Client: Which surface of the target, ferrihemoglobin reductase from Hexamita inflata, does this 76-residue minibinder cover?

Target: MHRGKVHPSLKYFLDSLKNYKIISREEAAKRMIKPEEVLQHNTLQDAWASYKGSVYNLTPYCKFHPGGVGSLTSYFGYDITKVTQGIHAFVNVEMFLSAVIVGTLDGEPLVPK

Starting design: PSAEEIKRFGSGMAQFQLFDLAEIVKELGDEKLERALRRIRRAIEEFAEADEGIEEKLEEIAELFDELDDLVEEAQ

Computed backbone of the complex, before any changes:
């Protein structure tokens, strides 16, 4: 990375805007997504998760983190509501999810065993 | 991209990047690290609400991440 100019994550952000369209919560509310569909997106290269009844596409965030994102890596394809509870004091979880909403969860959230 | 899109996706990306460090800092339990992490979170939240100085605020956040990375490396 170039010293003192643009952090690599921020450069990825600019490139990601070309390849990802932010949709509104109103648009997301029209898309009902079953937990089994969420589960199909369970890799760093294709990562979805559910959180408090909504479905999120985390893939744009993951492309810059090839080593994974801590405990969240095990939860791609699953619900992350509970696993994120312990970090709300340090991370604004709703903020990072707001830009990547894709739909509404239709069914019971899945958690890994 | 609009200024709103830059702030929404940029703040989301920064919070997502912060998640990885937050788990490490929480496990270490070091008060200095926790204060540094909360400082970054506040900087990201201020960026999300900014009407001007977007690029300068992004650079500030990047510097704070570099500082936290160094502190975490020293603590491990």
């Amino acid at each position: 990375m170039h010293r003192g100019k643009v952090h690599p994550s921020l450069k990825y952000f600019l490139d990601s805007l070309k390849n990802y369209k932010i949709i509104s919560r109103e648009e997301a509310a029209k898309r009902m997504i079953k937990p089994e569909e969420v589960l199909q997106h369970n890799t760093l290269q294709d990562a979805w998760a559910s959180y408090k009844g909504s479905v999120y596409n985390l893939t744009p965030y993951c492309k810059f983190h090839p080593g994974g994102v801590g405990s969240l890596t095990s939860y791609f394809g699953y619900d992350i509501t509970k696993v994120t509870q312990g970090i709300h004091a340090f991370v604004n979880v709703e903020m990072f999810l707001s830009a990547v909403i894709v739909g509404t969860l239709d069914g019971e959230p899945l958690v890994p065993k | 991209p609009s200024a709103e899109e830059i702030k929404r996706f940029g703040s989301g990306m920064a919070q997502f990047q912060l998640f990885d460090l937050a788990e490490i800092v929480k496990e270490l339990g070091d008060e200095k690290l926790e204060r540094a992490l909360r400082r970054i979170r506040r900087a990201i939240e201020e960026f999300a609400e900014a009407d001007e100085g977007i690029e300068e605020k992004l650079e500030e956040i990047a510097e704070l991440f570099d500082e936290l990375d160094d502190l975490v490396e020293e603590a491990q």

Consultant: It covers a largely hydrophobic stretch running from the target's F13 and L17, past Y61, H65 and F96, to I87 and the F90 loop. Binder helix 1 lays F9, F16 and F19 along it, helix 2 meets the loop, and helix 3 reaches target H7 and L10. All structures here are computer models, and the binding effects are predicted from them, not measured.

Client: What does L18V do in helix 1?

Consultant: It ranks lower than the start. Leucine only grazes target F90 and V91, and valine packs against them, but binder E45 loses its hydrogen bond to target N92. Beta-branched valine may suit the helix less well.

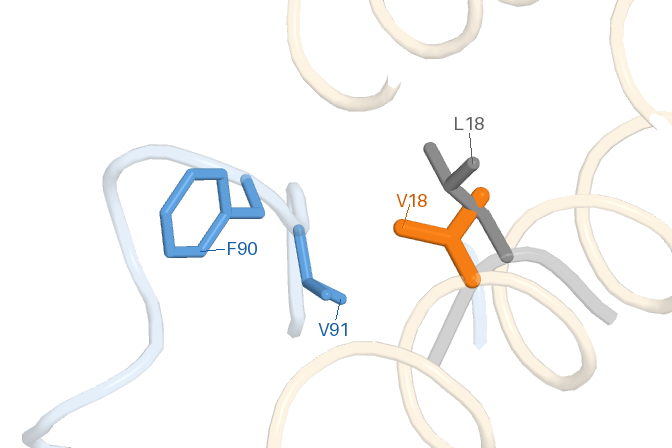
L18V beside target F90 and V91, with the old side chain gray, the new one orange and target residues blue. These views use one predicted model apiece and draw its polar contacts as dashes; the text goes by what most predictions agree on, which may be fewer bonds.

Client: And F19N?

Consultant: This is a poorer predicted binder. Phenylalanine rests on target L72, T84 and I87, whereas asparagine meets only F90. A small polar group probably cannot cover that patch.

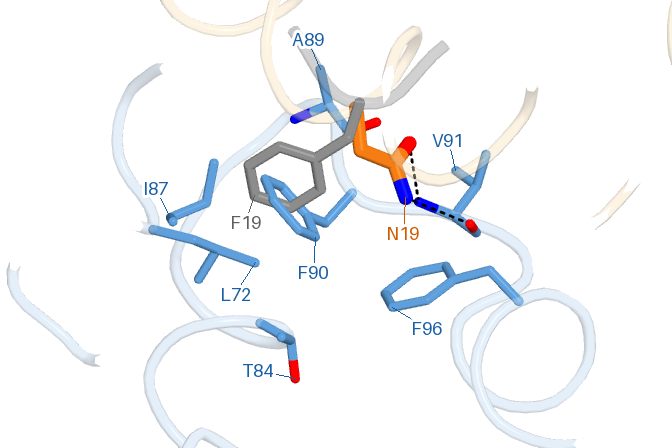
F19N with target L72, T84, I87 and F90.

Client: What about Q17R+D70E?

Consultant: It ranks about the same, so the start stays. Arginine lies against target H65 just as glutamine does, and binder position 70, in helix 3, makes no lasting contact either way.

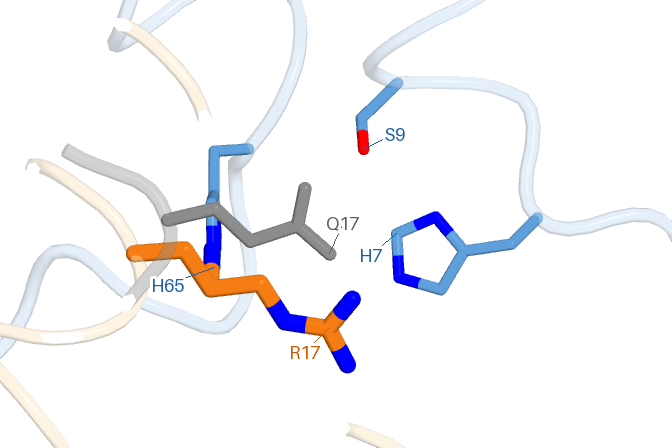
Q17R with target H7, S9 and H65.

Client: How does I6D+F9Q fare?

Consultant: It ranks far lower, with no reliable bound arrangement. Binder I6 has no steady contact, but F9 nestles among target F13, L17, Y61 and A99. Losing that hydrophobic ring is a plausible cause, though the edits aren't separated.

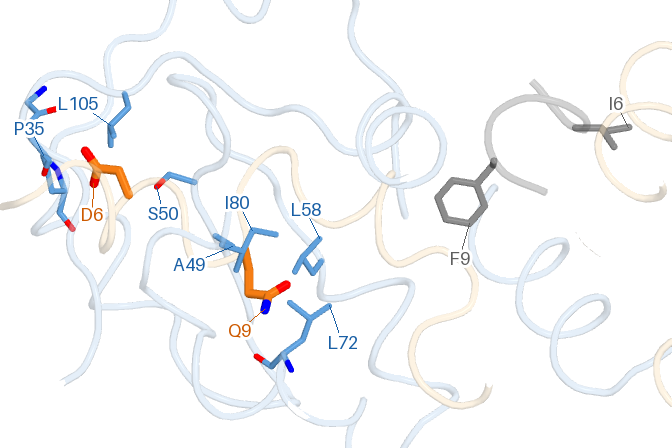
I6D+F9Q laid onto the earlier design's pose, with target residues including P35, A49 and L72.

Client: What happens with F16L+K26E?

Consultant: It is predicted to weaken binding greatly. Leucine keeps the ring's partners, target Y61, H65, V69 and F96, though it may fill the space less well. Glutamate loses lysine's hydrogen bond to the target G86 backbone and its contact with F90. Either edit could contribute.

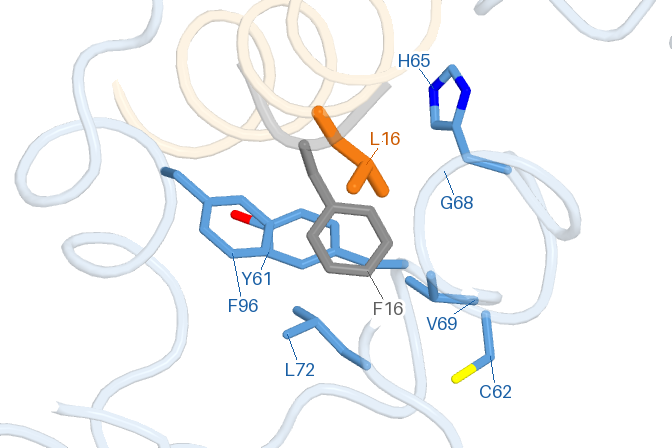
F16L among target Y61, H65, V69 and F96.

Client: And Q17E+D20E?

Consultant: The pair ranks higher and becomes the best design so far. Binder E17 hydrogen-bonds to target H65, which glutamine merely touches, while E20 trades a backbone hydrogen bond to target G70 for packing. A carboxylate may suit the histidine, but neither edit earns the credit alone.

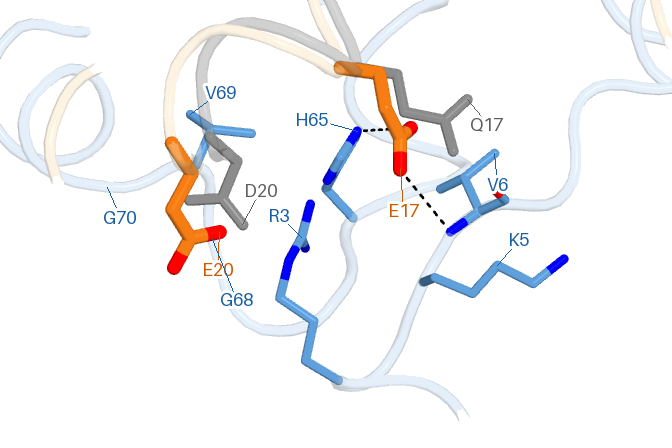
Q17E+D20E with target R3, H65 and G70.

Client: What does G12A do on that background?

Consultant: It is predicted to strengthen binding and is carried forward. Glycine hardly reaches target Y61, M95 and F96, whereas alanine packs against F96. Its methyl probably fills a small gap and steadies helix 1.

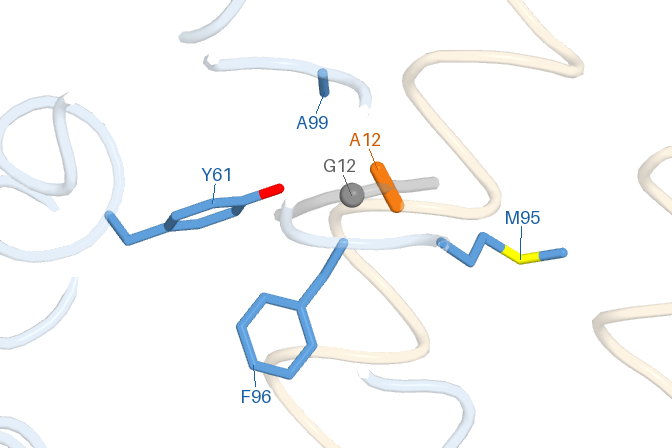
G12A with target Y61, M95, F96 and A99.

Client: How about A12E+R41E?

Consultant: That is a much poorer predicted binder, which cannot be placed with confidence. A charge replaces the methyl facing target F96, and helix 2 loses an arginine that lies on target F90 and V91 and bonds to the H88 backbone. Burying a carboxylate at either site could be costly.

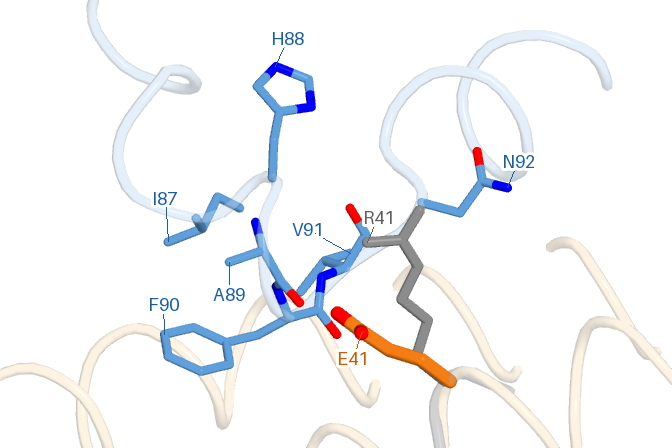
R41E laid onto the earlier design's pose, near target H88, F90 and V91.

Client: What comes of Q15Y+E17R+L18R+R38E?

Consultant: It ranks lower, and the binder shifts. Y15 loses glutamine's hydrogen bond to the target N92 backbone. R17 gives up a salt bridge to target R3 and the hydrogen bond to H65, and E38 leaves target F90. Binder R18 gains a bond to the target H88 backbone, apparently too little to compensate.

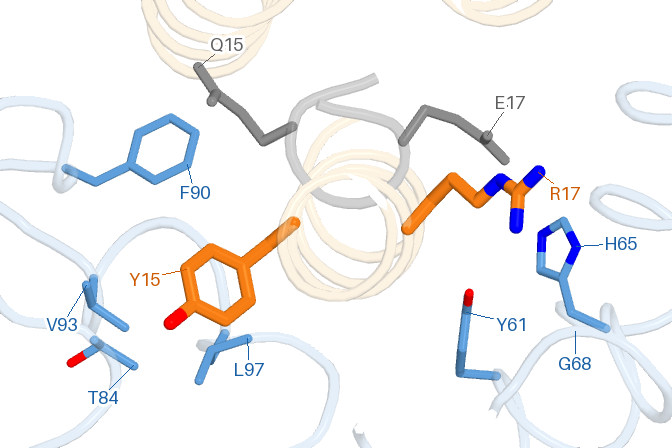
Q15Y+E17R with target Y61, H65, F90, V93 and L97.

Client: And F9Y+E45R?

Consultant: This ranks far lower, and its placement is uncertain. Tyrosine adds a hydroxyl where binder F9 meets the nonpolar target residues F13, L14, L17 and A99, while arginine replaces a glutamate bonded to target N92. Either might upset the fit.

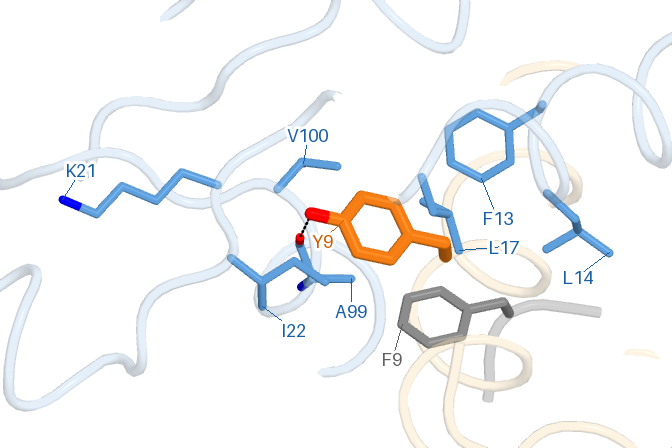
F9Y with target F13, L14, L17 and A99.

Client: What about E20G+R41N+A62S+D69E?

Consultant: It is a better predicted binder, and all four edits are kept. G20 gives up a hydrogen bond to target H65 and just brushes G67 and G68, while binder F16 gains contact with G68, so removing bulk may let the helix settle closer. N41 bonds to the target backbone at F90 instead of H88. In helix 3, position 62 still lacks a steady partner, and E69 swaps a salt bridge with target R3 for contact with M1. Their separate contributions are unknown.

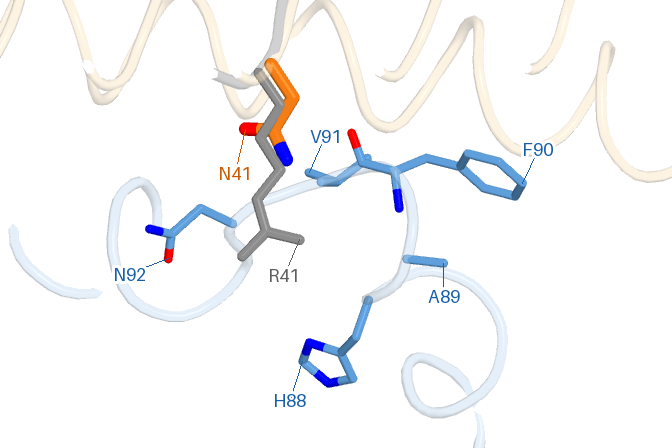
R41N beside target H88, F90 and V91.

Client: How does L18W+G20L+N41Y+E59Q do?

Consultant: It is predicted to weaken binding sharply, leaving no trustworthy pose. Larger side chains arrive at position 18 by target V91, 20 by G67 and G68, and 41 by F90, so crowding is plausible. Binder E59 has no regular contact to lose.

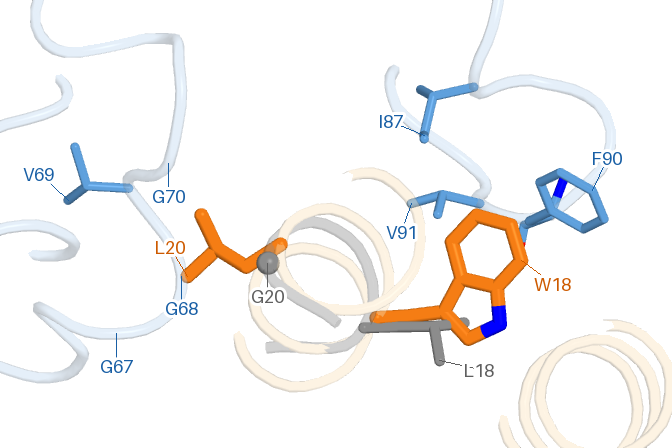
L18W+G20L laid onto the earlier design's pose, with target G67, G68, F90 and V91.

Client: And E69D alone?

Consultant: The ranking is essentially unchanged, and E69 stays. The shorter aspartate loses touch with target M1, which suggests that contact matters little.

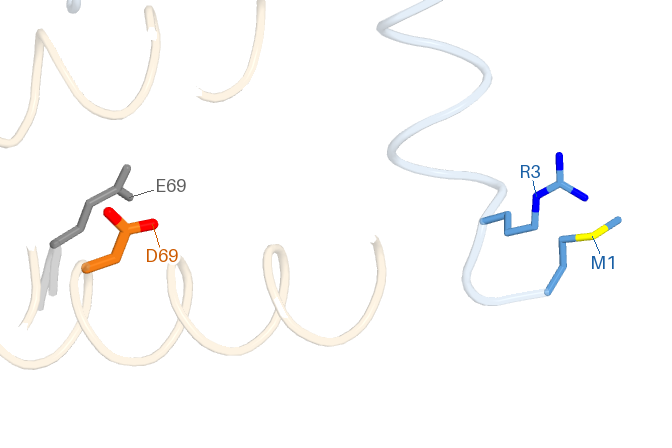
E69D with target M1 and R3.

Client: What does F16L+N41R give?

Consultant: A far poorer predicted binder. Leucine retains target Y61, H65 and V69 but loses G68 and F96. Arginine touches target F90 and V91 without asparagine's backbone hydrogen bond. Both trials containing F16L fall steeply, which points to the ring without isolating it.

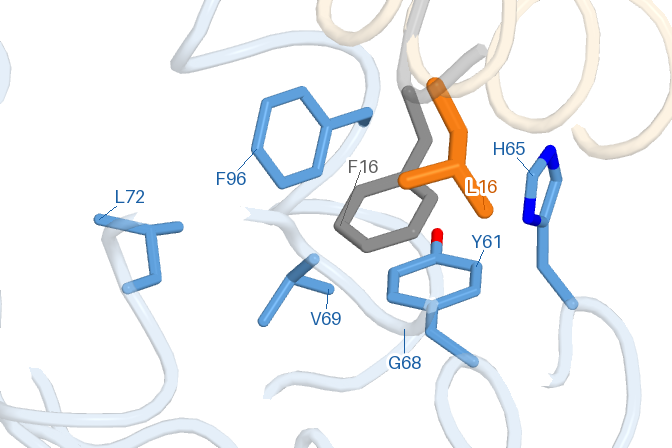
F16L with target Y61, H65, G68, V69 and F96.

Client: How about Q15R+L18V+A22V+R38Q?

Consultant: It ranks much lower, with no dependable complex to inspect. The edits replace binder Q15, bonded to the target N92 backbone, and residues resting on target V91, I87 and F90. L18V ranks lower by itself earlier, and another valine may further destabilize helix 1.

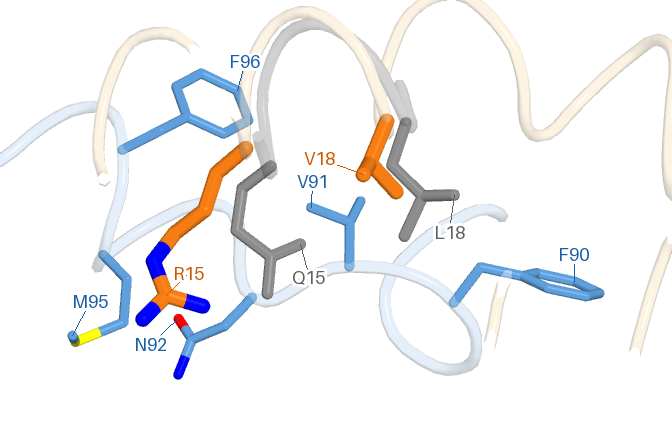
Q15R+L18V with target V91, N92, M95 and F96.

Client: And F9H+E17Q+N41R+E69D?

Consultant: Binding is predicted to weaken greatly. Histidine stays by target L14 and L17 and exchanges A99 for F13, but is probably too polar there. Q17 loses the hydrogen bond to target H65, R41 bonds to the target backbone at H88 and A89 instead of F90, and D69 leaves target M1. Since E69D alone is neutral, the other edits are likelier causes.

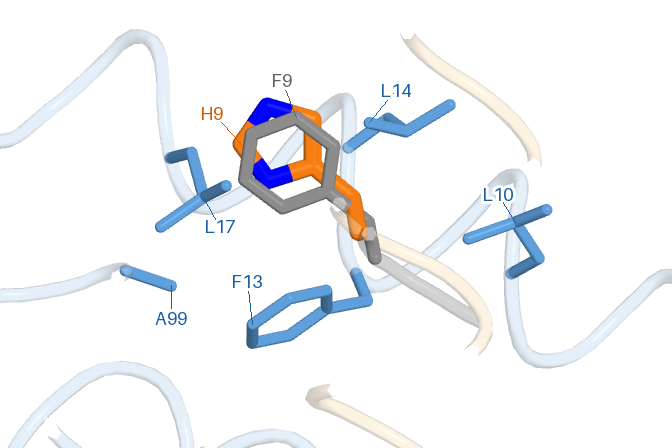
F9H with target F13, L14, L17 and A99.

Client: Which design is best overall?

Consultant: The one carrying G12A+Q17E+D20G+R41N+A62S+D69E, with position 20 passing through glutamate. It ranks far higher than the start, and its interface is confidently predicted.

Final design: PSAEEIKRFGSAMAQFELFGLAEIVKELGDEKLERALRRINRAIEEFAEADEGIEEKLEEISELFDELEDLVEEAQ

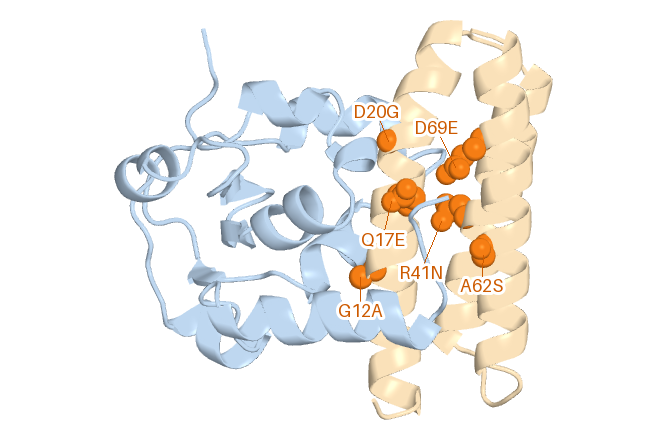
The final complex, with the target pale blue, the binder pale orange and side chains that differ from the start as orange spheres.

Client: So what does this target want from a binder?

Consultant: The predictions favor a helix bearing three phenylalanines: F9 against target L14, L17 and A99, F16 against Y61, H65 and F96, and F19 against L72, T84 and I87. Between them they favor small residues, with alanine at 12 and, less certainly, glycine at 20.

Around that core, the favored design keeps binder L18 on target V91 and places hydrogen-bonding side chains at the edges: Q15 to the target N92 backbone, E17 to H65, E23 to S71, N41 to the F90 backbone and E45 to N92. Binder position 69 accepts either acid.

The predictions disfavor polar or smaller replacements for the phenylalanines, valine at 18, acids at 12, 26 or 41, and added bulk across 18, 20 and 41. Only G12A, L18V, F19N and E69D are tested alone, so the other preferences are inferred from combined edits and modelled contacts.